# An antibody Fv against an ArnR1-like winged helix-turn-helix protein

The surface this antibody covers is a pair of strands and the glycine-containing loop between them, bordered by helices rich in lysine and arginine. It belongs to an ArnR1-like winged helix-turn-helix domain-containing protein from a marine sediment metagenome.

Target sequence: MRDYLEHRSVENLVWHYQDALIRIKEGENATDLLPARVRRRLISLGIIRLGVGSPRSFVLTKKGREILAEETKDRIPGGPSPR

Starting Fv: VH: EVKLEESGGGLVQPGGSMKLSCAASGFTFSSYAFNWVRQSPEKGLEWVAEIDSKKYNSAIYYAESVKERFTILRDDSKSSVYLQMNSLRAEDTGIYYCSRIPPGGYGIKPGDEEVWGAGTTVTVSS VL: DIQMTQSPTSLSASVGETVTITCRTSENKFAAITWYQQKQGKSPQVLVYNADRLADGVPSRFSGSGSGTQYSLKINSLQPEDFGTYYCQHLTRTTSTFGGGTKLEIK

Backbone model:
Amino acid sequence: MRDYLEHRSVENLVWHYQDALIRIKEGENATDLLPARVRRRLISLGIIRLGVGSPRSFVLTKKGREILAEETKDRIPGGPSPR
Amino acid sequence: EVKLEESGGGLVQPGGSMKLSCAASGFTFSSYAFNWVRQSPEKGLEWVAEIDSKKYNSAIYYAESVKERFTILRDDSKSSVYLQMNSLRAEDTGIYYCSRIPPGGYGIKPGDEEVWGAGTTVTVSS
Amino acid sequence: DIQMTQSPTSLSASVGETVTITCRTSENKFAAITWYQQKQGKSPQVLVYNADRLADGVPSRFSGSGSGTQYSLKINSLQPEDFGTYYCQHLTRTTSTFGGGTKLEIK
Repeated sequence: MRDYLEHRSVENLVWHYQDALIRIKEGENATDLLPARVRRRLISLGIIRLGVGSPRSFVLTKKGREILAEETKDRIPGGPSPR
Repeated sequence: EVKLEESGGGLVQPGGSMKLSCAASGFTFSSYAFNWVRQSPEKGLEWVAEIDSKKYNSAIYYAESVKERFTILRDDSKSSVYLQMNSLRAEDTGIYYCSRIPPGGYGIKPGDEEVWGAGTTVTVSS
Repeated sequence: DIQMTQSPTSLSASVGETVTITCRTSENKFAAITWYQQKQGKSPQVLVYNADRLADGVPSRFSGSGSGTQYSLKINSLQPEDFGTYYCQHLTRTTSTFGGGTKLEIK
């Protein structure tokens, strides 16, 4: 059976991983926050790409930041996780 | 004030050796990785080497054109980065810059910006 | 081996015009892209990092874009102080490659 995540829209993937993506936006290492297959899919969808700093880690693209902002617009900053 | 100052350049014959230094001040040296980048009129900017912070085991990377001839080193106790250059060739001629590499992540925080020195000139000529 | 092609090599434009400089890579490595400005006699200065993030203190008339194998730097409403040479830089996990540069001259 195919992996459930392979069939989700980019918006649904961003929403599902929003807690991790917010932490990546704030500078945390994507390798520590996302499974490898999820990282590869988000890279292929153009949501994250390699960042300049050291160590090399993945950062949100402009597309990624825009979709994350739209999918989290009702989130209370610093509030409890939506789970 | 964040500052990088390169020194040690000069004239050297082909096949010779030279050691460049990059003295850093105004920031926590051990938190940063560093590059050497060189520039010539013929090739423009050309990356030479990178050394990571001690936290990442001071991992080292070289451009293929300098591998096995150049050695990048860091000495955190002296807040300095070095480039030992051996078997120098005419094509190694240029201005050598050191730069600090900001910590990784989405946005570069204030005070963590990429900073370049003014450079030191290396001339490899007979 | 990643090849970087920066175009144009030189560009002549008038104050107030909009210009675009392009870097192409031979492979899609999902690499980090930095754009630099270098004025004569000075070391390079970062304009744009991570392809599309403006460095602190850089005027908003500069912008970066692109994905995959093609990246661009755009300068809207060109000013006299924008004269100089522009470089893109492509970073992978283990390597860095600069484009050949674009010399921007005022007509």

Nothing here has been tested at the bench: all structures and effects on binding are computed predictions. Numbering is sequential along each chain, not a standard antibody scheme. Binder residues are marked heavy or light, and unmarked residues belong to the target. Each variant is built on, and compared with, the best design so far, called the template.

## CDR-L3, CDR-H3 and their neighbours

Light T92Q scores far below the template. Light Thr92, in CDR-L3, hydrogen-bonds through its backbone to target Arg56. Glutamine could make the same bond, but the variant has no reliable pose to inspect. Perhaps the short, branched threonine helps position that backbone.

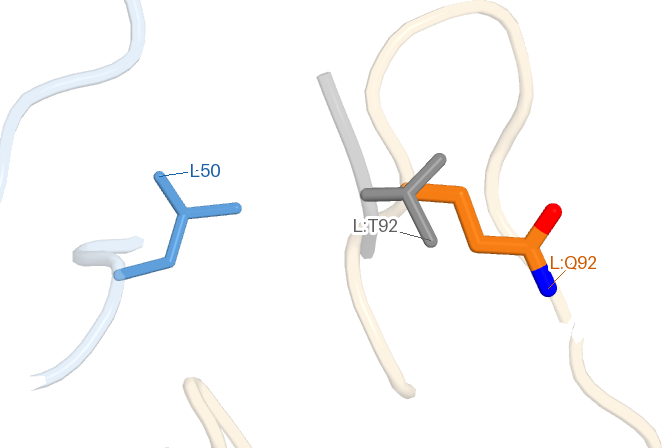
Light T92Q near target Leu50, overlaid on the template's pose, with the old side chain gray, the new one orange and the target blue. Throughout, dashed lines are the polar contacts of just the one model drawn; some don't hold up in repeat predictions, and the text doesn't count them.

Heavy I101T/G105A with light A32P also scores far below the template. Heavy Ile101 lies against Gly53 and Ser54, heavy Gly105 grazes the target, and light Ala32 sits on Gly51 and Val52. The substitutions trim a hydrophobic side chain and restrict the backbone in two loops. The predicted binding mode becomes uncertain, and no single change can be blamed.

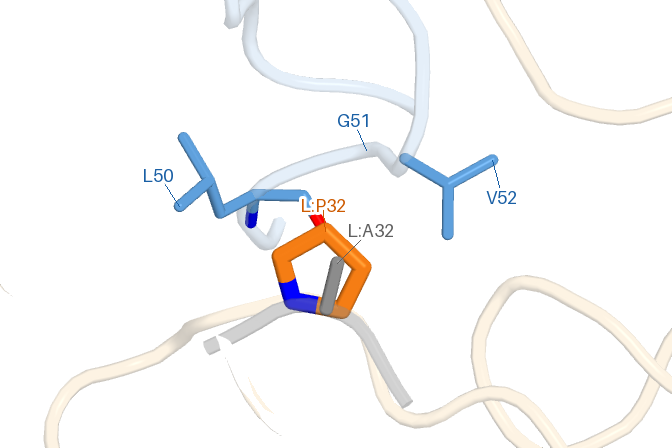
Light A32P beside target Leu50, Gly51 and Val52, overlaid on the template's pose.

With heavy I101W alone, the design scores below the template and lacks a dependable pose. Target Gly53 and Ser54 offer little more than backbone to rest on, so an indole may be too bulky for the space isoleucine fills.

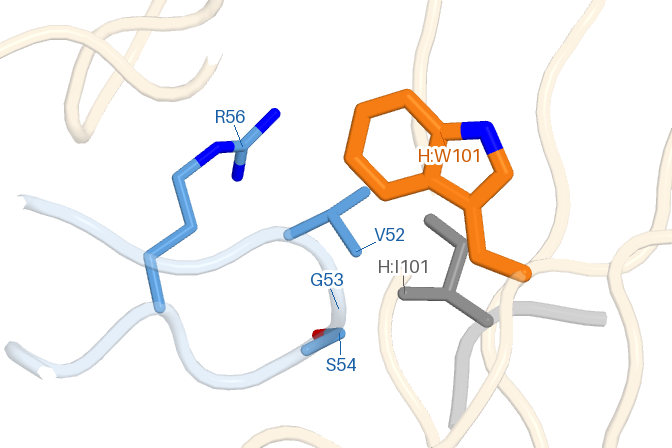
Heavy I101W with target Val52, Gly53, Ser54 and Arg56.

Heavy E50Q/D52L/Y106W likewise scores below the template. In CDR-H2, heavy Glu50 forms a salt bridge with Arg56 and heavy Asp52 hydrogen-bonds to Ser54. In CDR-H3, heavy Tyr106 touches Lys25 and bonds to Arg65. The variant cannot be placed with confidence. Removing acids and a hydroxyl opposite a basic surface could be responsible, though their shares are unknown.

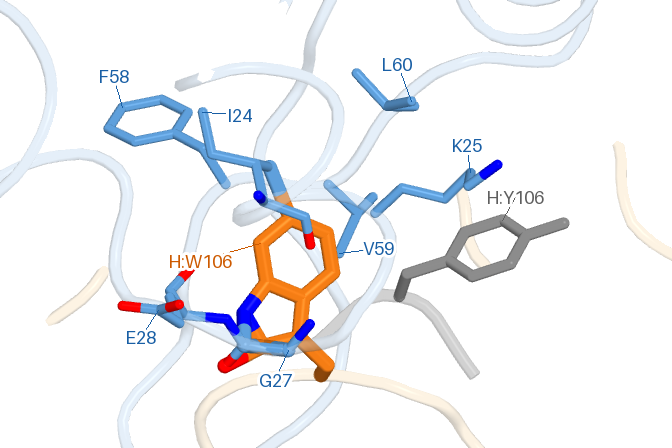
Heavy Y106W among target residues including Lys25, Gly27, Phe58 and Val59.

Heavy P103S scores far below the template, leaving the pose unresolved. Heavy Pro103 only brushes Gly53 and Ser54, so its contacts explain little. Its ring may instead brace CDR-H3, where the flanking heavy Pro102 and Gly104 form backbone hydrogen bonds with Ser54.

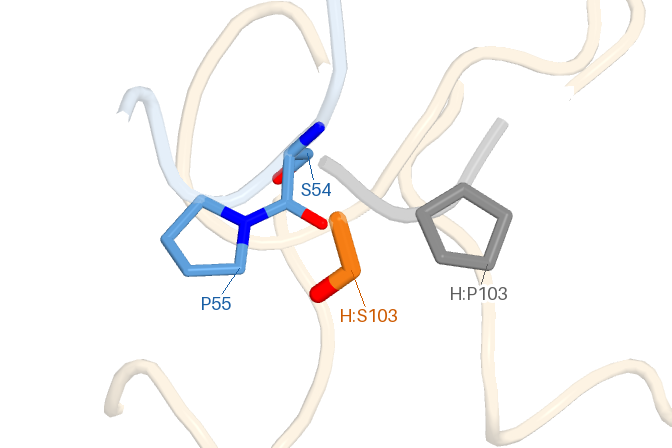
Heavy P103S near target Ser54 and Pro55, overlaid on the template's pose.

## CDR-H2 and CDR-L2

Heavy D52Y scores above the template and takes its place. Where aspartate hydrogen-bonded to Ser54, tyrosine lies against both Ser54 and Pro55. Heavy Glu50 now bonds to the serine, and light Phe30 gains contact with Phe58. Aromatic faces pair well with proline rings, so the likely benefit is added packing while Ser54 keeps a polar partner.

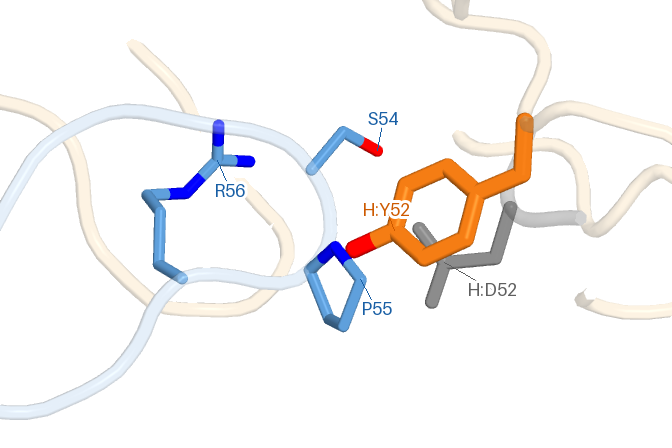
Heavy D52Y with target Ser54, Pro55 and Arg56.

Next, light R53F scores far below this template. Light Arg53, in CDR-L2, rests against target Arg65 despite their like charges. Removing that repulsion sounds helpful, yet no trustworthy pose emerges, and the contacts do not explain why.

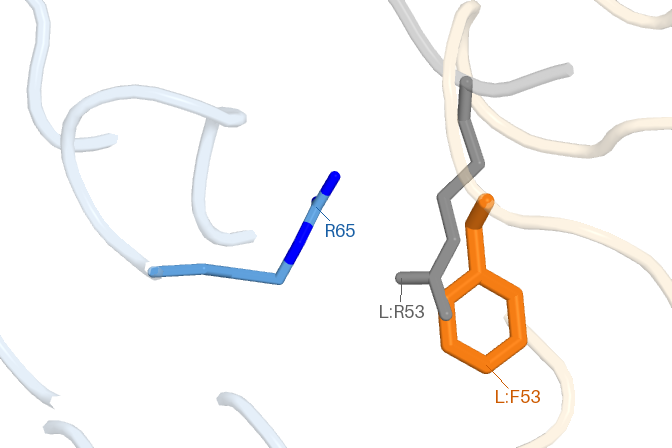
Light R53F beside target Arg65.

Heavy Y52R scores about level with the template, so tyrosine stays. Arginine keeps the contact with Pro55 and hydrogen-bonds to Ser54, but brings positive charge near Arg56. These effects may cancel. The result suggests that reaching Pro55 matters more than being aromatic.

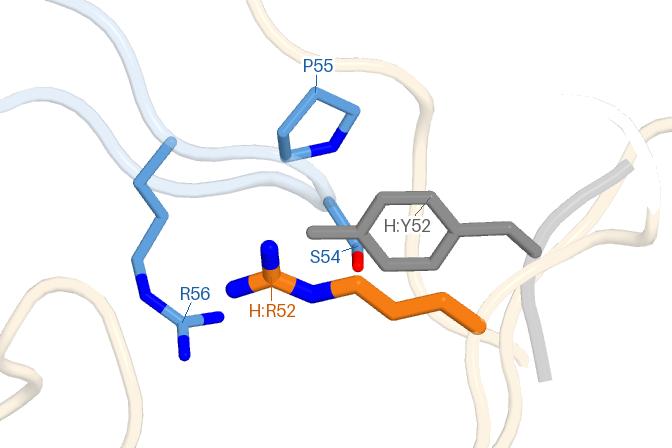
Heavy Y52R with target Ser54, Pro55 and Arg56.

Combining heavy E50Q with light Y49N/D52Y gives a variant that scores far below the template. Heavy Glu50 pairs with Arg56, light Asp52 pairs with Arg49 and Arg65, and the framework residue light Tyr49 covers Val52. Losing both acids and a hydrophobic contact is a plausible cause, but the variant's placement is too uncertain to confirm it.

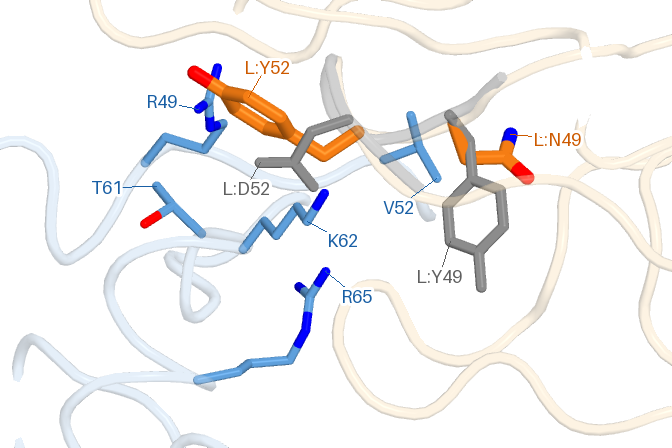
Light Y49N/D52Y with target Arg49, Val52, Thr61, Lys62 and Arg65, overlaid on the template's pose.

Heavy P103R/G104N with light D52H scores far below the template too, again without a clear pose. Heavy Pro103 and Gly104 only skim the target loop here, but replacing them could reshape CDR-H3. Histidine, meanwhile, cannot supply the negative charge that light Asp52 presents to the target's arginines. Either could contribute.

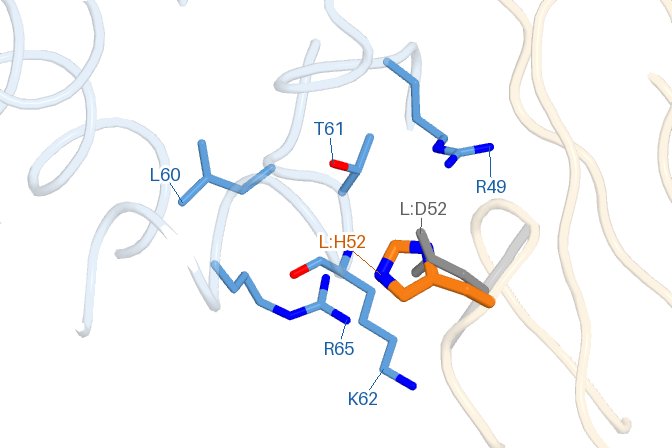
Light D52H among target Arg49, Lys62 and Arg65, overlaid on the template's pose.

## Around the target's strands and loop

Light F30P scores above the template and is carried forward. In CDR-L1, phenylalanine lay against Ile43 and Phe58, whereas proline only lightly meets Leu50 and Phe58. Reduced contact does not account for the gain. Proline may steady the loop in a useful shape.

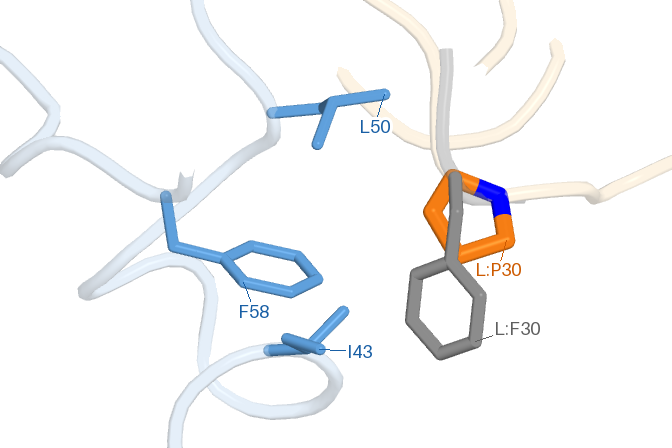
Light F30P with target Ile43, Leu50 and Phe58.

Heavy Y52F scores about the same as the template and is not kept. Phenylalanine covers Ser54 and Pro55 just as tyrosine does, so the hydroxyl appears dispensable.

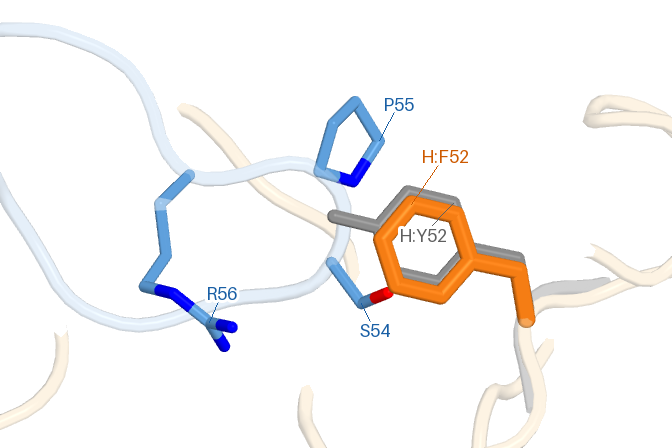
Heavy Y52F with target Ser54, Pro55 and Arg56.

Heavy P102L/Y106G with light T34Y scores far below the template. Heavy Pro102 bonds to Ser54 backbone to backbone, heavy Tyr106 leans on Lys25, and light Thr34 just reaches Val52. With no credible pose for the variant, a looser CDR-H3, lost packing and crowding near Val52 all remain possible causes.

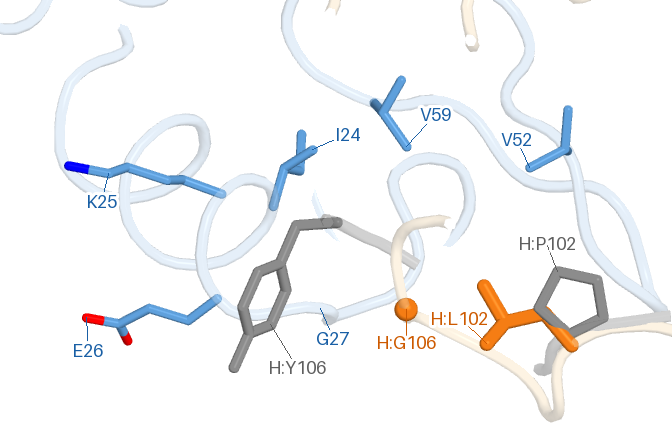
Heavy P102L/Y106G near target residues including Lys25, Val52 and Val59, overlaid on the template's pose.

For heavy I101P/Y106D with light D52G, the design scores below the template. Heavy Asp106 leaves the tyrosine's contact with Lys25, rests on Val59 and takes over the salt bridges to Arg49 and Arg65, while light Gly52 makes no lasting contact. Heavy Pro101 keeps Ser54 but loses Gly53, and light Ala32 and Asn50 come away from Gly51. Backbone hydrogen bonds also rearrange. The basic patch thus finds another acid, but apparently that does not offset the poorer fit along the loop.

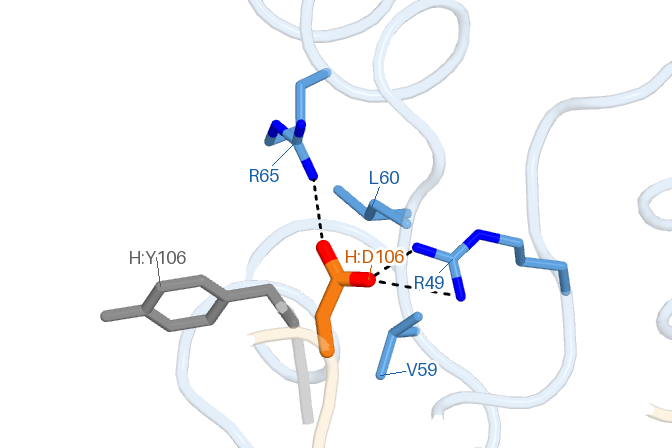
Heavy Y106D with target Arg49, Val59, Leu60 and Arg65, with the old binder overlaid on the new pose.

Light T95E scores roughly even with the template, which stays. Light Thr95, in CDR-L3, is only marginally in touch with Arg56, and glutamate finds no stable target partner. An added acid seems to gain little unless it can reach a base.

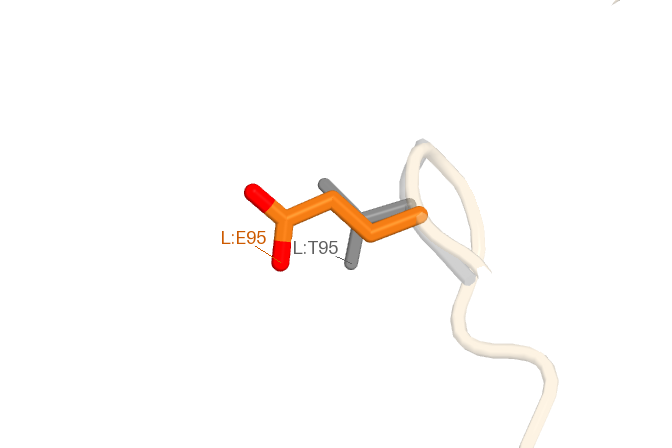
Light T95E, with no target residue close enough to be drawn.

Heavy G104H/G107D with light R53F scores above the template and replaces it. Light Phe53 lies across Thr61, Lys62 and Arg65, covering more than arginine did and without its repulsion. Heavy His104 grazes Val52 and Gly53, and heavy Asp107, like the glycine before it, has no persistent target contact. The CDR-H3 backbone trades hydrogen bonds with Ser54 and Ser57 for bonding between heavy Gly105 and Val52. Light Asn50 gains a backbone bond to Arg49, while light Asp52 loses its bond to the Lys62 backbone.

Light R53F alone scored far below an earlier template, so phenylalanine cannot simply take the credit. Its value may depend on the CDR-H3 changes, on light Pro30, or on both.

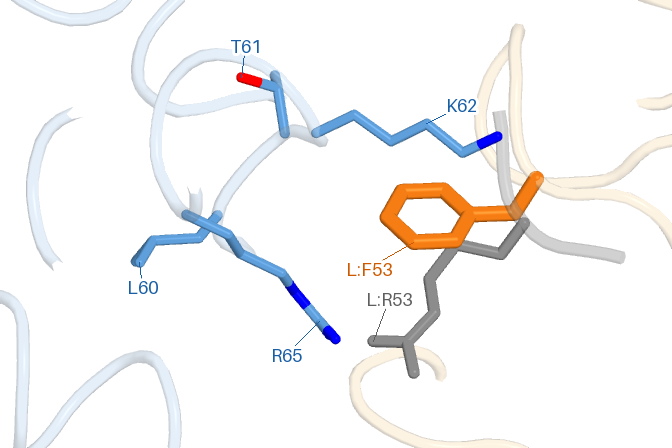
Light R53F with target Leu60, Thr61, Lys62 and Arg65.

## The interface as a whole

The best design carries heavy D52Y/G104H/G107D and light F30P/R53F. It scores far above the starting Fv, with a moderately confident predicted interface.

Final Fv: VH: EVKLEESGGGLVQPGGSMKLSCAASGFTFSSYAFNWVRQSPEKGLEWVAEIYSKKYNSAIYYAESVKERFTILRDDSKSSVYLQMNSLRAEDTGIYYCSRIPPHGYDIKPGDEEVWGAGTTVTVSS VL: DIQMTQSPTSLSASVGETVTITCRTSENKPAAITWYQQKQGKSPQVLVYNADFLADGVPSRFSGSGSGTQYSLKINSLQPEDFGTYYCQHLTRTTSTFGGGTKLEIK

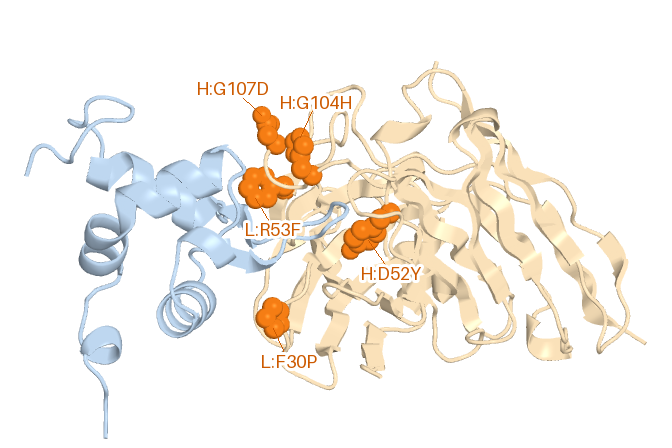
The final complex, with the target pale blue, the binder pale orange and side chains that differ from the start as orange spheres.

The predictions favor close coverage of the target loop from Gly51 to Arg56. Heavy position 52 suits a large side chain that reaches Pro55, with tyrosine, phenylalanine and arginine performing similarly. Heavy Ile101 fits over Gly53 and Ser54, heavy Tyr56 adds to the packing on Pro55, and light Ala32 and Tyr49 cover Val52. Proline is preferred to phenylalanine at light 30, beside Phe58.

The favored designs also keep acids opposite the target's arginines: heavy Glu50 at Arg56 and light Asp52 at Arg49. Every variant that removes either scores lower, although always in company with other substitutions. Phenylalanine at light 53 suits the Thr61 to Arg65 patch, but is supported only in combination.

The changes to avoid are tryptophan at heavy 101, serine in place of heavy Pro103 and glutamine in place of light Thr92. The last two suggest that a side chain can matter to predicted binding through the shape of its loop, even when it has little direct contact with the target.